Nanobody side chains at the surface of a forkhead-associated domain

The starting design is a nanobody set against a forkhead-associated domain protein from Aquihabitans daechungensis.

Target sequence: MEVAVAAVIGRSPDCDVSLGDTYLSSRHARVALDEGELTLEDLGSTNGTYVNEQMITGRVHLERGDVVQVGGVLFEVVR

Starting nanobody: DVQLVESGGGLVQPGGSLRLSCAASGRTISSYPMGWFRQAPGKAREFVVAIFSRGRTKDAVSLEGRFTISRDNAKNTVYLQINSLRPEDTAVYYCASPEGFRLVPISDEESYDYWGQGTLVTVSS

Structure prediction before any mutation:
Amino acid sequence: MEVAVAAVIGRSPDCDVSLGDTYLSSRHARVALDEGELTLEDLGSTNGTYVNEQMITGRVHLERGDVVQVGGVLFEVVR
Amino acid sequence: DVQLVESGGGLVQPGGSLRLSCAASGRTISSYPMGWFRQAPGKAREFVVAIFSRGRTKDAVSLEGRFTISRDNAKNTVYLQINSLRPEDTAVYYCASPEGFRLVPISDEESYDYWGQGTLVTVSS
């Protein structure tokens, strides 16, 4: 997934990234590109959102090489 | 230009083991995720295992841990160790790496832009 402005990740087909994973909430997390910086926030998910195996609270900055877990799905930030 | 070259395939007996190699040029493998996929005759290509740039790994649950990825950063080479080989493991095995700036699920083949030519593993029946 290439992020131009923002993308919502979730199980709902209305999400920008719609995945069928059992552990995803309908609208689980949001990734955004703000002034050249990639950020991630959890949208009140049931199972949480993790960066490098630590649950995030609030909005966090992502760096190249970070591993993001949204439900049961793992992503890498590739710059 | 990024090039990936697989090697180490061949004919093996059921229950055996094999190590495949993927030599990379044109990029430093420790700076990108690397994945292994395979394609059996008449089947779609499927995810086997991947290594994240910082060393975490993710394998396909259906393969029950028989496939292990590793790398040697000094040789810029990724390995696939295949244990307890079964006839259904017969396939062409490919290594792959993504390009550019992405946030992508590591197990999807669409996440990967550079692919090797593949190396054939045949497990006798």

Numbering runs sequentially along each chain, without an antibody scheme. The nanobody's CDR3 loop lies along the target's last strand, with backbone hydrogen bonds from Arg102, Val104 and Ile106 to target Val78, Glu76 and Leu74. CDR1 rests on target Glu76 and Val78, while CDR2 supplies packing, hydrogen bonds and two salt bridges.

All structures and binding changes here are computed predictions, not observations. Swaps are always in the nanobody, and each variant is compared with the parent sequence, the best design so far.

The first variant has glycine in place of Ser53 and tyrosines in place of Arg102 and Leu103. Ser53 hydrogen-bonds to target Glu76, Arg102 pairs with target Val78, and Leu103 sits among target Met1, Val31, Val68, Phe75 and Val77. Predicted binding is far weaker, with no reliable pose. Losing a hydroxyl and crowding a hydrophobic pocket could both contribute.

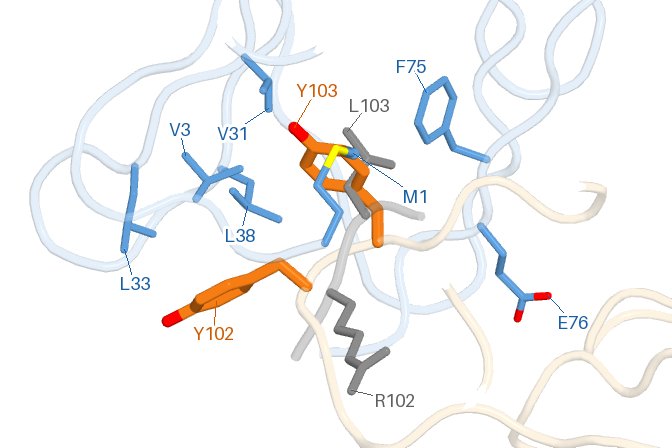
Tyrosines at 102 and 103 near target Met1, Val31 and Phe75, with old side chains gray, new ones orange and target residues blue. Only one of the repeated predictions is pictured each time, with dashes for its possible hydrogen bonds; the discussion ignores those that don't recur across predictions.

Consider glutamate in place of Arg56, which touches target Val67 and forms a salt bridge with target Glu53. Predicted affinity is about unchanged, and the parent stays. Glu56 sits near the like charge of target Glu53, while Arg54 trades its bonds to target Arg64 and Asp66 for contact with target Asn52. The Arg56 salt bridge seems dispensable.

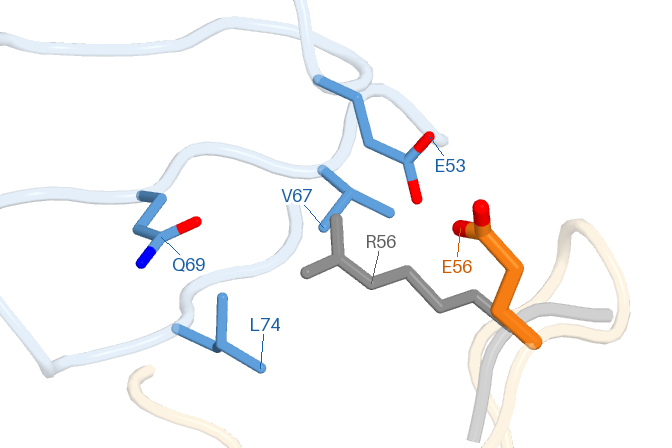
Glutamate in place of Arg56, with target Glu53 and Val67.

Next come arginine in place of Pro33, methionine in place of Gly100 and alanine in place of Phe101. Pro33 rests on target Glu76 and Val78, Gly100 grazes target Val78 and Arg79, and Phe101 leans on that arginine. These swaps likely disfavor complex formation strongly. No dependable pose emerges, and their effects cannot be separated.

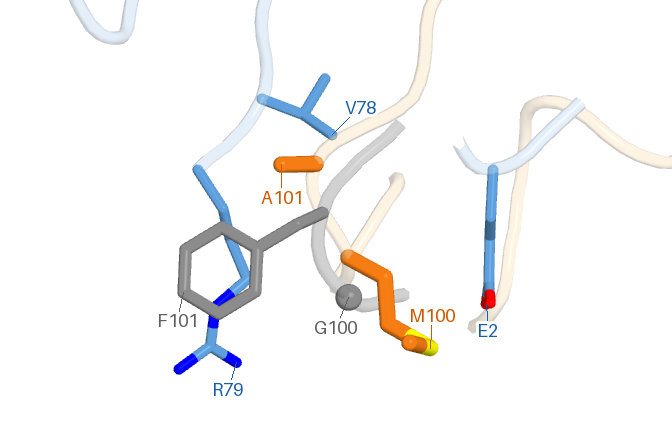
Methionine at 100 and alanine at 101, with target Val78 and Arg79.

Another variant puts tyrosine in place of Val104, whose backbone pairs with target Glu76. Its modelled binding is weaker than the parent's, and its placement is uncertain. A large ring may fit poorly where the two backbones meet.

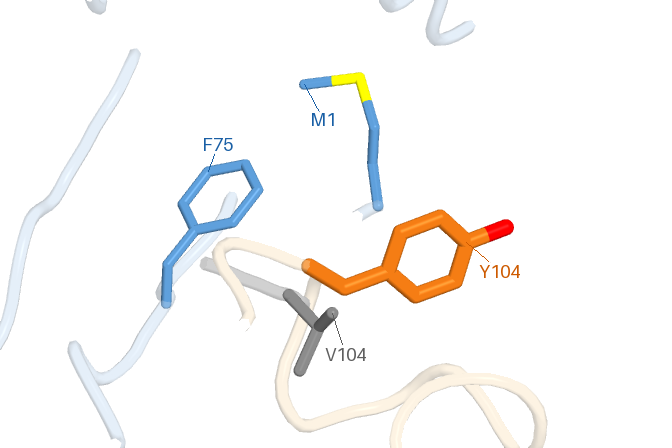
Tyrosine in place of Val104, with target Met1 and Phe75.

Take tryptophan in place of Gly100, isoleucine in place of Val104 and tyrosine in place of Pro105. The old residues respectively skirt target Val78 and Arg79, pair with target Glu76 and lie against target Phe75. Expected affinity falls sharply, and the model settles on no pose. All three swaps add bulk, perhaps too much together.

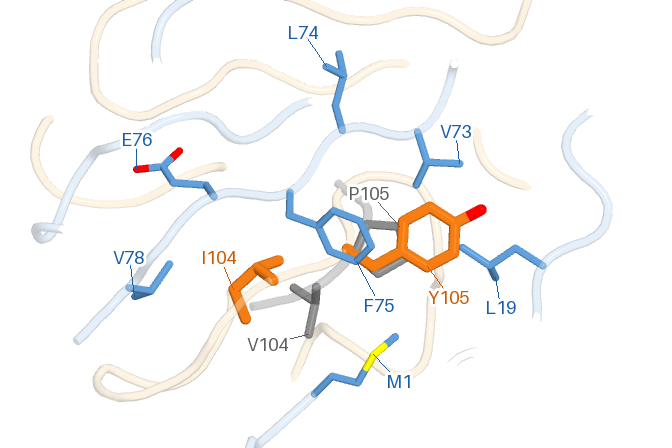
Isoleucine at 104 and tyrosine at 105, with target Leu74, Phe75 and Glu76.

Now proline stands in place of Gly100, at the fringe of target Val78 and Arg79. This swap likely favors complex formation, and it joins the parent sequence. Pro100 makes equally little contact, while Arg54 gains a hydrogen bond to the backbone of target Gly65 and Leu103 loses touch with target Val68. Proline restricts the backbone, so it may hold CDR3 nearer its bound shape.

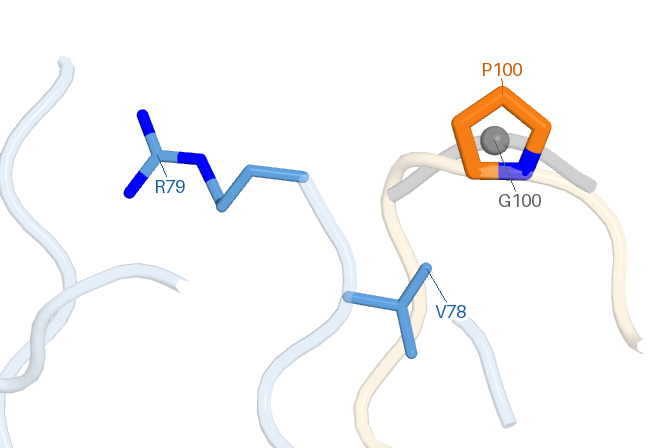
Proline in place of Gly100, with target Val78 and Arg79.

The next variant carries leucine in place of Ser53, asparagine in place of Leu103 and phenylalanine in place of Val104. Ser53 bonds to target Glu76, Leu103 fills the hydrophobic pocket, and Val104 pairs with target Glu76 and now touches target Val78. Computed binding is much weaker, without a trustworthy pose. A polar amide in that pocket is one plausible cost.

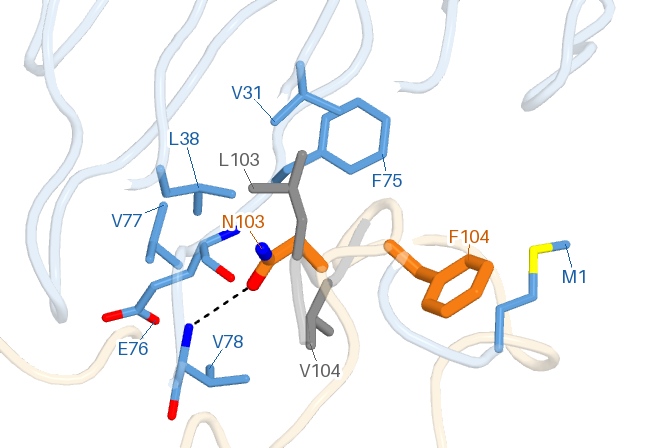
Asparagine at 103 and phenylalanine at 104, with target Val31, Phe75 and Val78.

Consider alanine in place of Leu103, tyrosine in place of Val104 and asparagine in place of Pro105, a stretch that covers target Met1, Val31 and Phe75 through Val78. Predicted affinity drops steeply, and no pose is well supported. Tyr104 was already unfavorable alone, and alanine probably leaves the pocket underfilled.

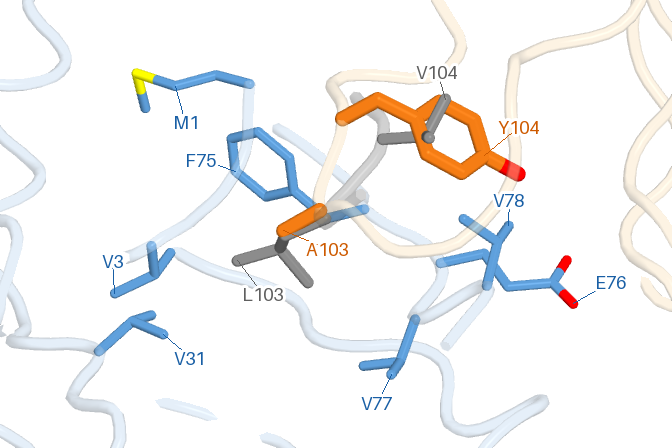
Alanine at 103 and tyrosine at 104, with target Met1, Phe75 and Val77.

Here glycine goes in place of Ser53, serine in place of Pro98 and phenylalanine in place of Ile106. Ser53 bonds to target Glu76, Pro98 brushes target Val78, and Ile106 both pairs with and rests on target Leu74. The combination likely works strongly against complex formation. With no reliable pose, the cause stays open.

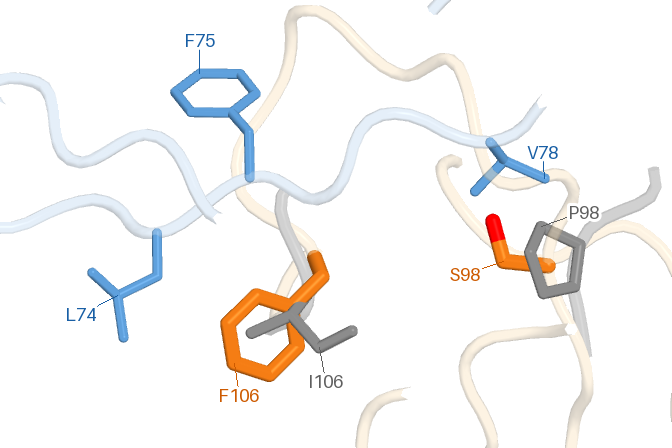
Serine at 98 and phenylalanine at 106, laid onto the parent's pose beside target Leu74 and Val78.

Take asparagine alone in place of Pro105, which lies against target Phe75. Modelled binding is far stronger, and this variant becomes the parent. Asn105 touches the same ring, so contacts do not explain the gain. Removing proline may let the backbone settle better along the target strand. The same swap appeared earlier beside Ala103 and Tyr104, showing how a combination can hide a useful change.

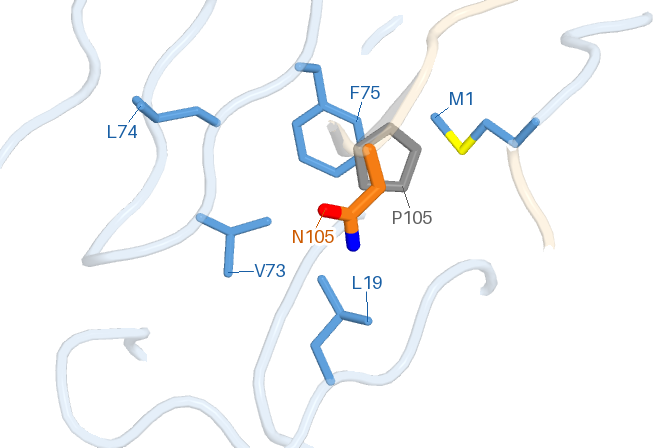
Asparagine in place of Pro105, with target Leu19, Val73 and Phe75.

Now tyrosine stands in place of Ile106, the partner of target Leu74. Expected affinity is greatly lowered. Tyr106 keeps both the backbone bond and the packing, so contacts give no explanation. Isoleucine's branched, strand-favoring shape may simply fit better.

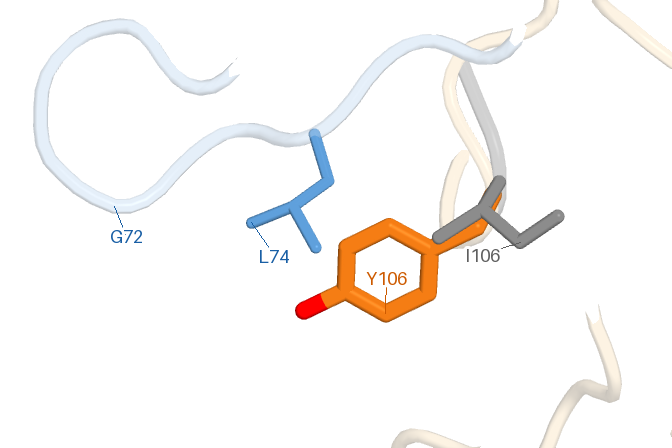
Tyrosine in place of Ile106, with target Gly72 and Leu74.

Next are histidine in place of Tyr32, methionine in place of Arg56 and glycine in place of Asn105. The old residues touch target Val78, target Glu53 and Leu74, and target Phe75, respectively. The swaps likely disfavor the complex heavily, and no clear pose forms. Glycine might loosen the paired stretch, but no swap is isolated.

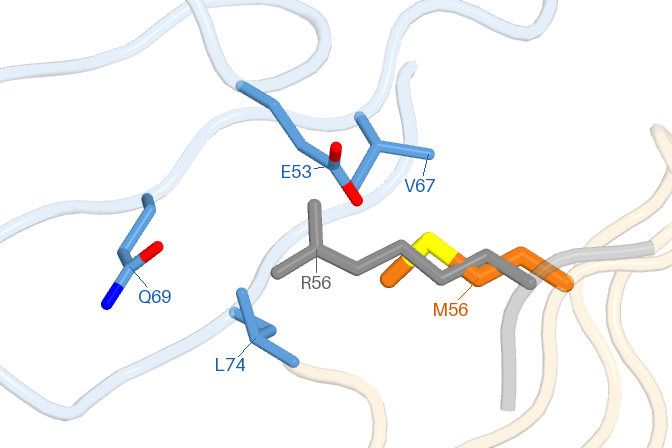
Methionine in place of Arg56, with target Glu53, Val67 and Leu74.

Another variant has proline in place of Ser53, which reaches target Glu76 through both backbone and side chain. Predicted binding is far weaker, with no dependable placement. Proline has neither a backbone NH nor a hydroxyl to offer the carboxylate, which probably accounts for the loss.

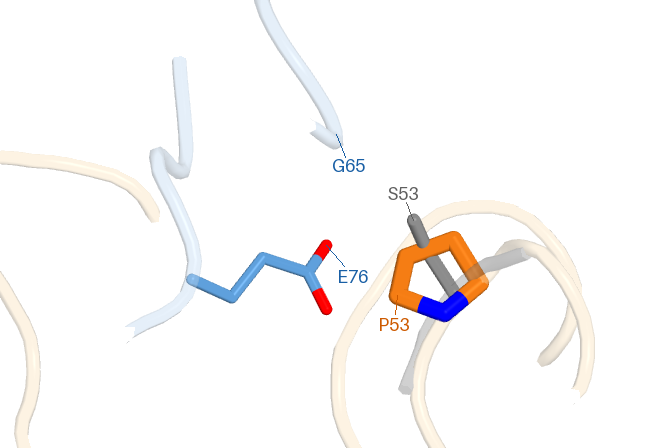
Proline in place of Ser53, laid onto the parent's pose beside target Gly65 and Glu76.

Consider methionine in place of Phe52, aspartate in place of Ser53 and histidine in place of Leu103. Phe52 covers target Val67, Leu74 and Glu76, Ser53 bonds to that glutamate, and Leu103 occupies the pocket. Computed affinity is much lower, and the pose is unresolved. Aspartate may repel the glutamate, and histidine may be too polar for the pocket.

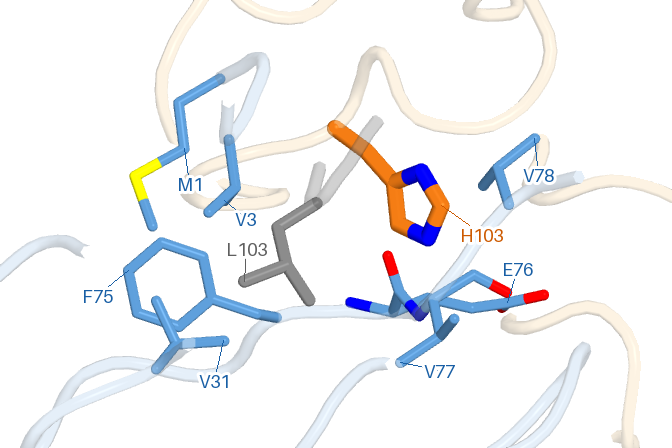
Histidine in place of Leu103, laid onto the parent's pose beside target Val31, Phe75 and Val77.

Now come threonine in place of Ser31, serine in place of Tyr32 and arginine in place of Phe101. Ser31 has no steady contact in this parent, Tyr32 rests on target Val78, and Phe101 meets target Val78 and Arg79. Complex formation is likely little affected, so the parent stays. Ser32 loses its contact and Arg54 its bond to target Gly65, but Arg101 reaches target Met1 and Glu2, and Arg102 reaches target Met1 and Val3. Gains and losses may cancel.

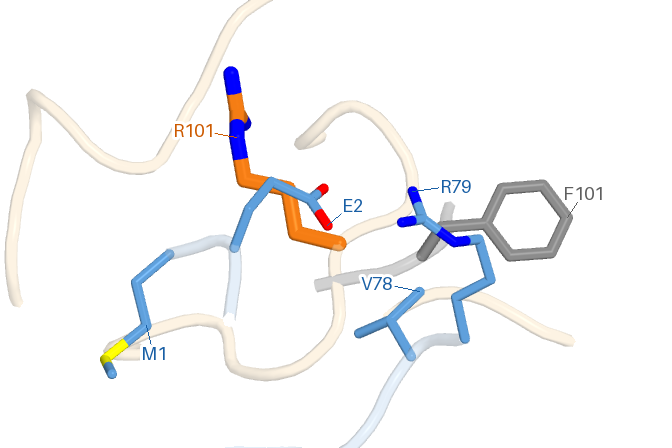
Arginine in place of Phe101, with target Met1, Glu2, Val78 and Arg79.

The next variant has methionine in place of Tyr32, over target Val78. Its predicted binding is weaker. Met32 still touches the valine, while Arg54 again loses its bond to target Gly65. A flexible chain may cover this spot less well than a ring, though the Ser32 variant suggests that a ring is not essential.

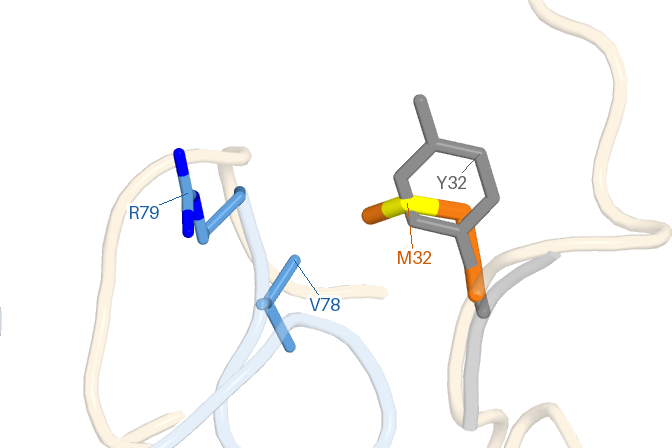
Methionine in place of Tyr32, with target Val78 and Arg79.

Take tryptophan in place of Tyr32, glycine in place of Phe101 and tryptophan in place of Arg102. All three old residues contact target Val78, and Phe101 also leans on target Arg79. Modelled affinity rises, and all three swaps enter the parent. Trp32 stays on target Val78, and the Gly101 backbone bonds to target Arg79. Trp102 spreads over target Glu2, Val3, Leu33, Leu38 and Arg79 and hydrogen-bonds to the target's Val3 backbone. Covering this largely hydrophobic patch is a plausible reason, but the credit belongs to the set.

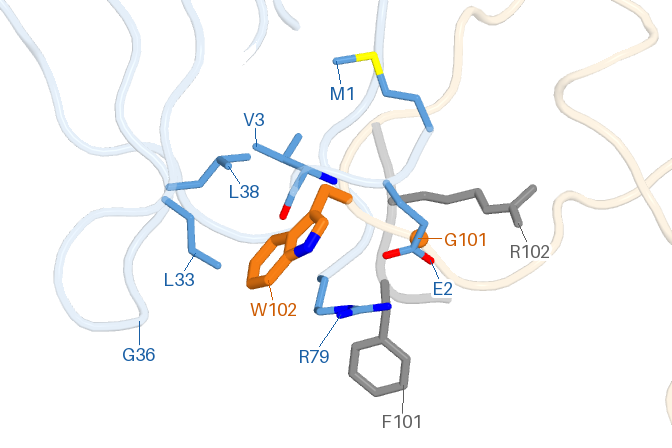
Glycine at 101 and tryptophan at 102, with target Val3, Leu33, Leu38 and Arg79.

Here leucine goes in place of Arg56, with tyrosines in place of Trp102 and Asn105. Arg56 touches target Glu53, Val67 and Leu74, Trp102 covers its broad patch, and Asn105 lies on target Phe75. These swaps likely disfavor complex formation. Leu56 keeps only target Val67, and Tyr102 retains the two leucines but loses target Met1, Glu2 and Val3. Tyr105 adds target Leu19 and Val73, apparently without making up the difference.

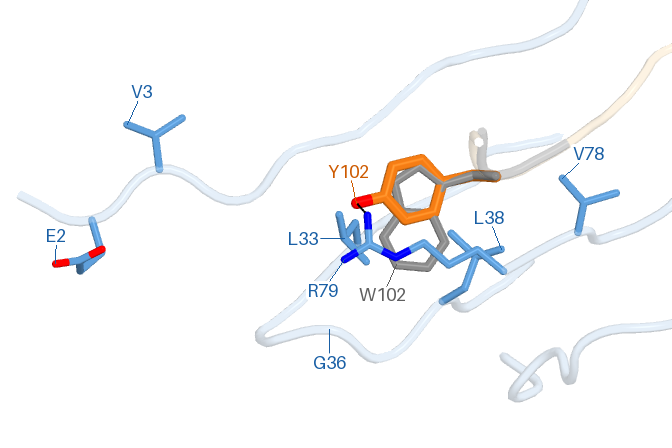
Tyrosine in place of Trp102, with target Glu2, Val3, Leu33 and Leu38.

The best design therefore carries Trp32, Pro100, Gly101, Trp102 and Asn105. It has a confidently modelled interface and is predicted to bind far more strongly than the start.

Final nanobody: DVQLVESGGGLVQPGGSLRLSCAASGRTISSWPMGWFRQAPGKAREFVVAIFSRGRTKDAVSLEGRFTISRDNAKNTVYLQINSLRPEDTAVYYCASPEPGWLVNISDEESYDYWGQGTLVTVSS

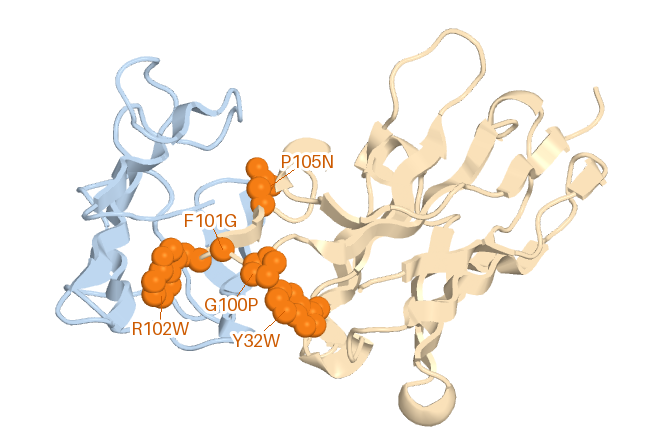
The final complex, with the target pale blue, the nanobody pale orange and the changed side chains as orange spheres.

For this target, the predictions favor a CDR3 whose backbone pairs with target Leu74, Glu76 and Val78, with compact valine and isoleucine at nanobody positions 104 and 106. They favor proline at 100, asparagine over proline at 105, and a small hydrogen-bond donor, serine, at 53 facing target Glu76. Leucine at 103 in the hydrophobic pocket and tryptophan at 102 over target Val3, Leu33 and Leu38 are supported only by combined swaps, as are glycine at 101 and tryptophan at 32. The charge at 56 appears negligible. The predictions argue against tyrosine at 104 or 106, proline at 53 and methionine at 32, and every variant that replaces Leu103 fares far worse.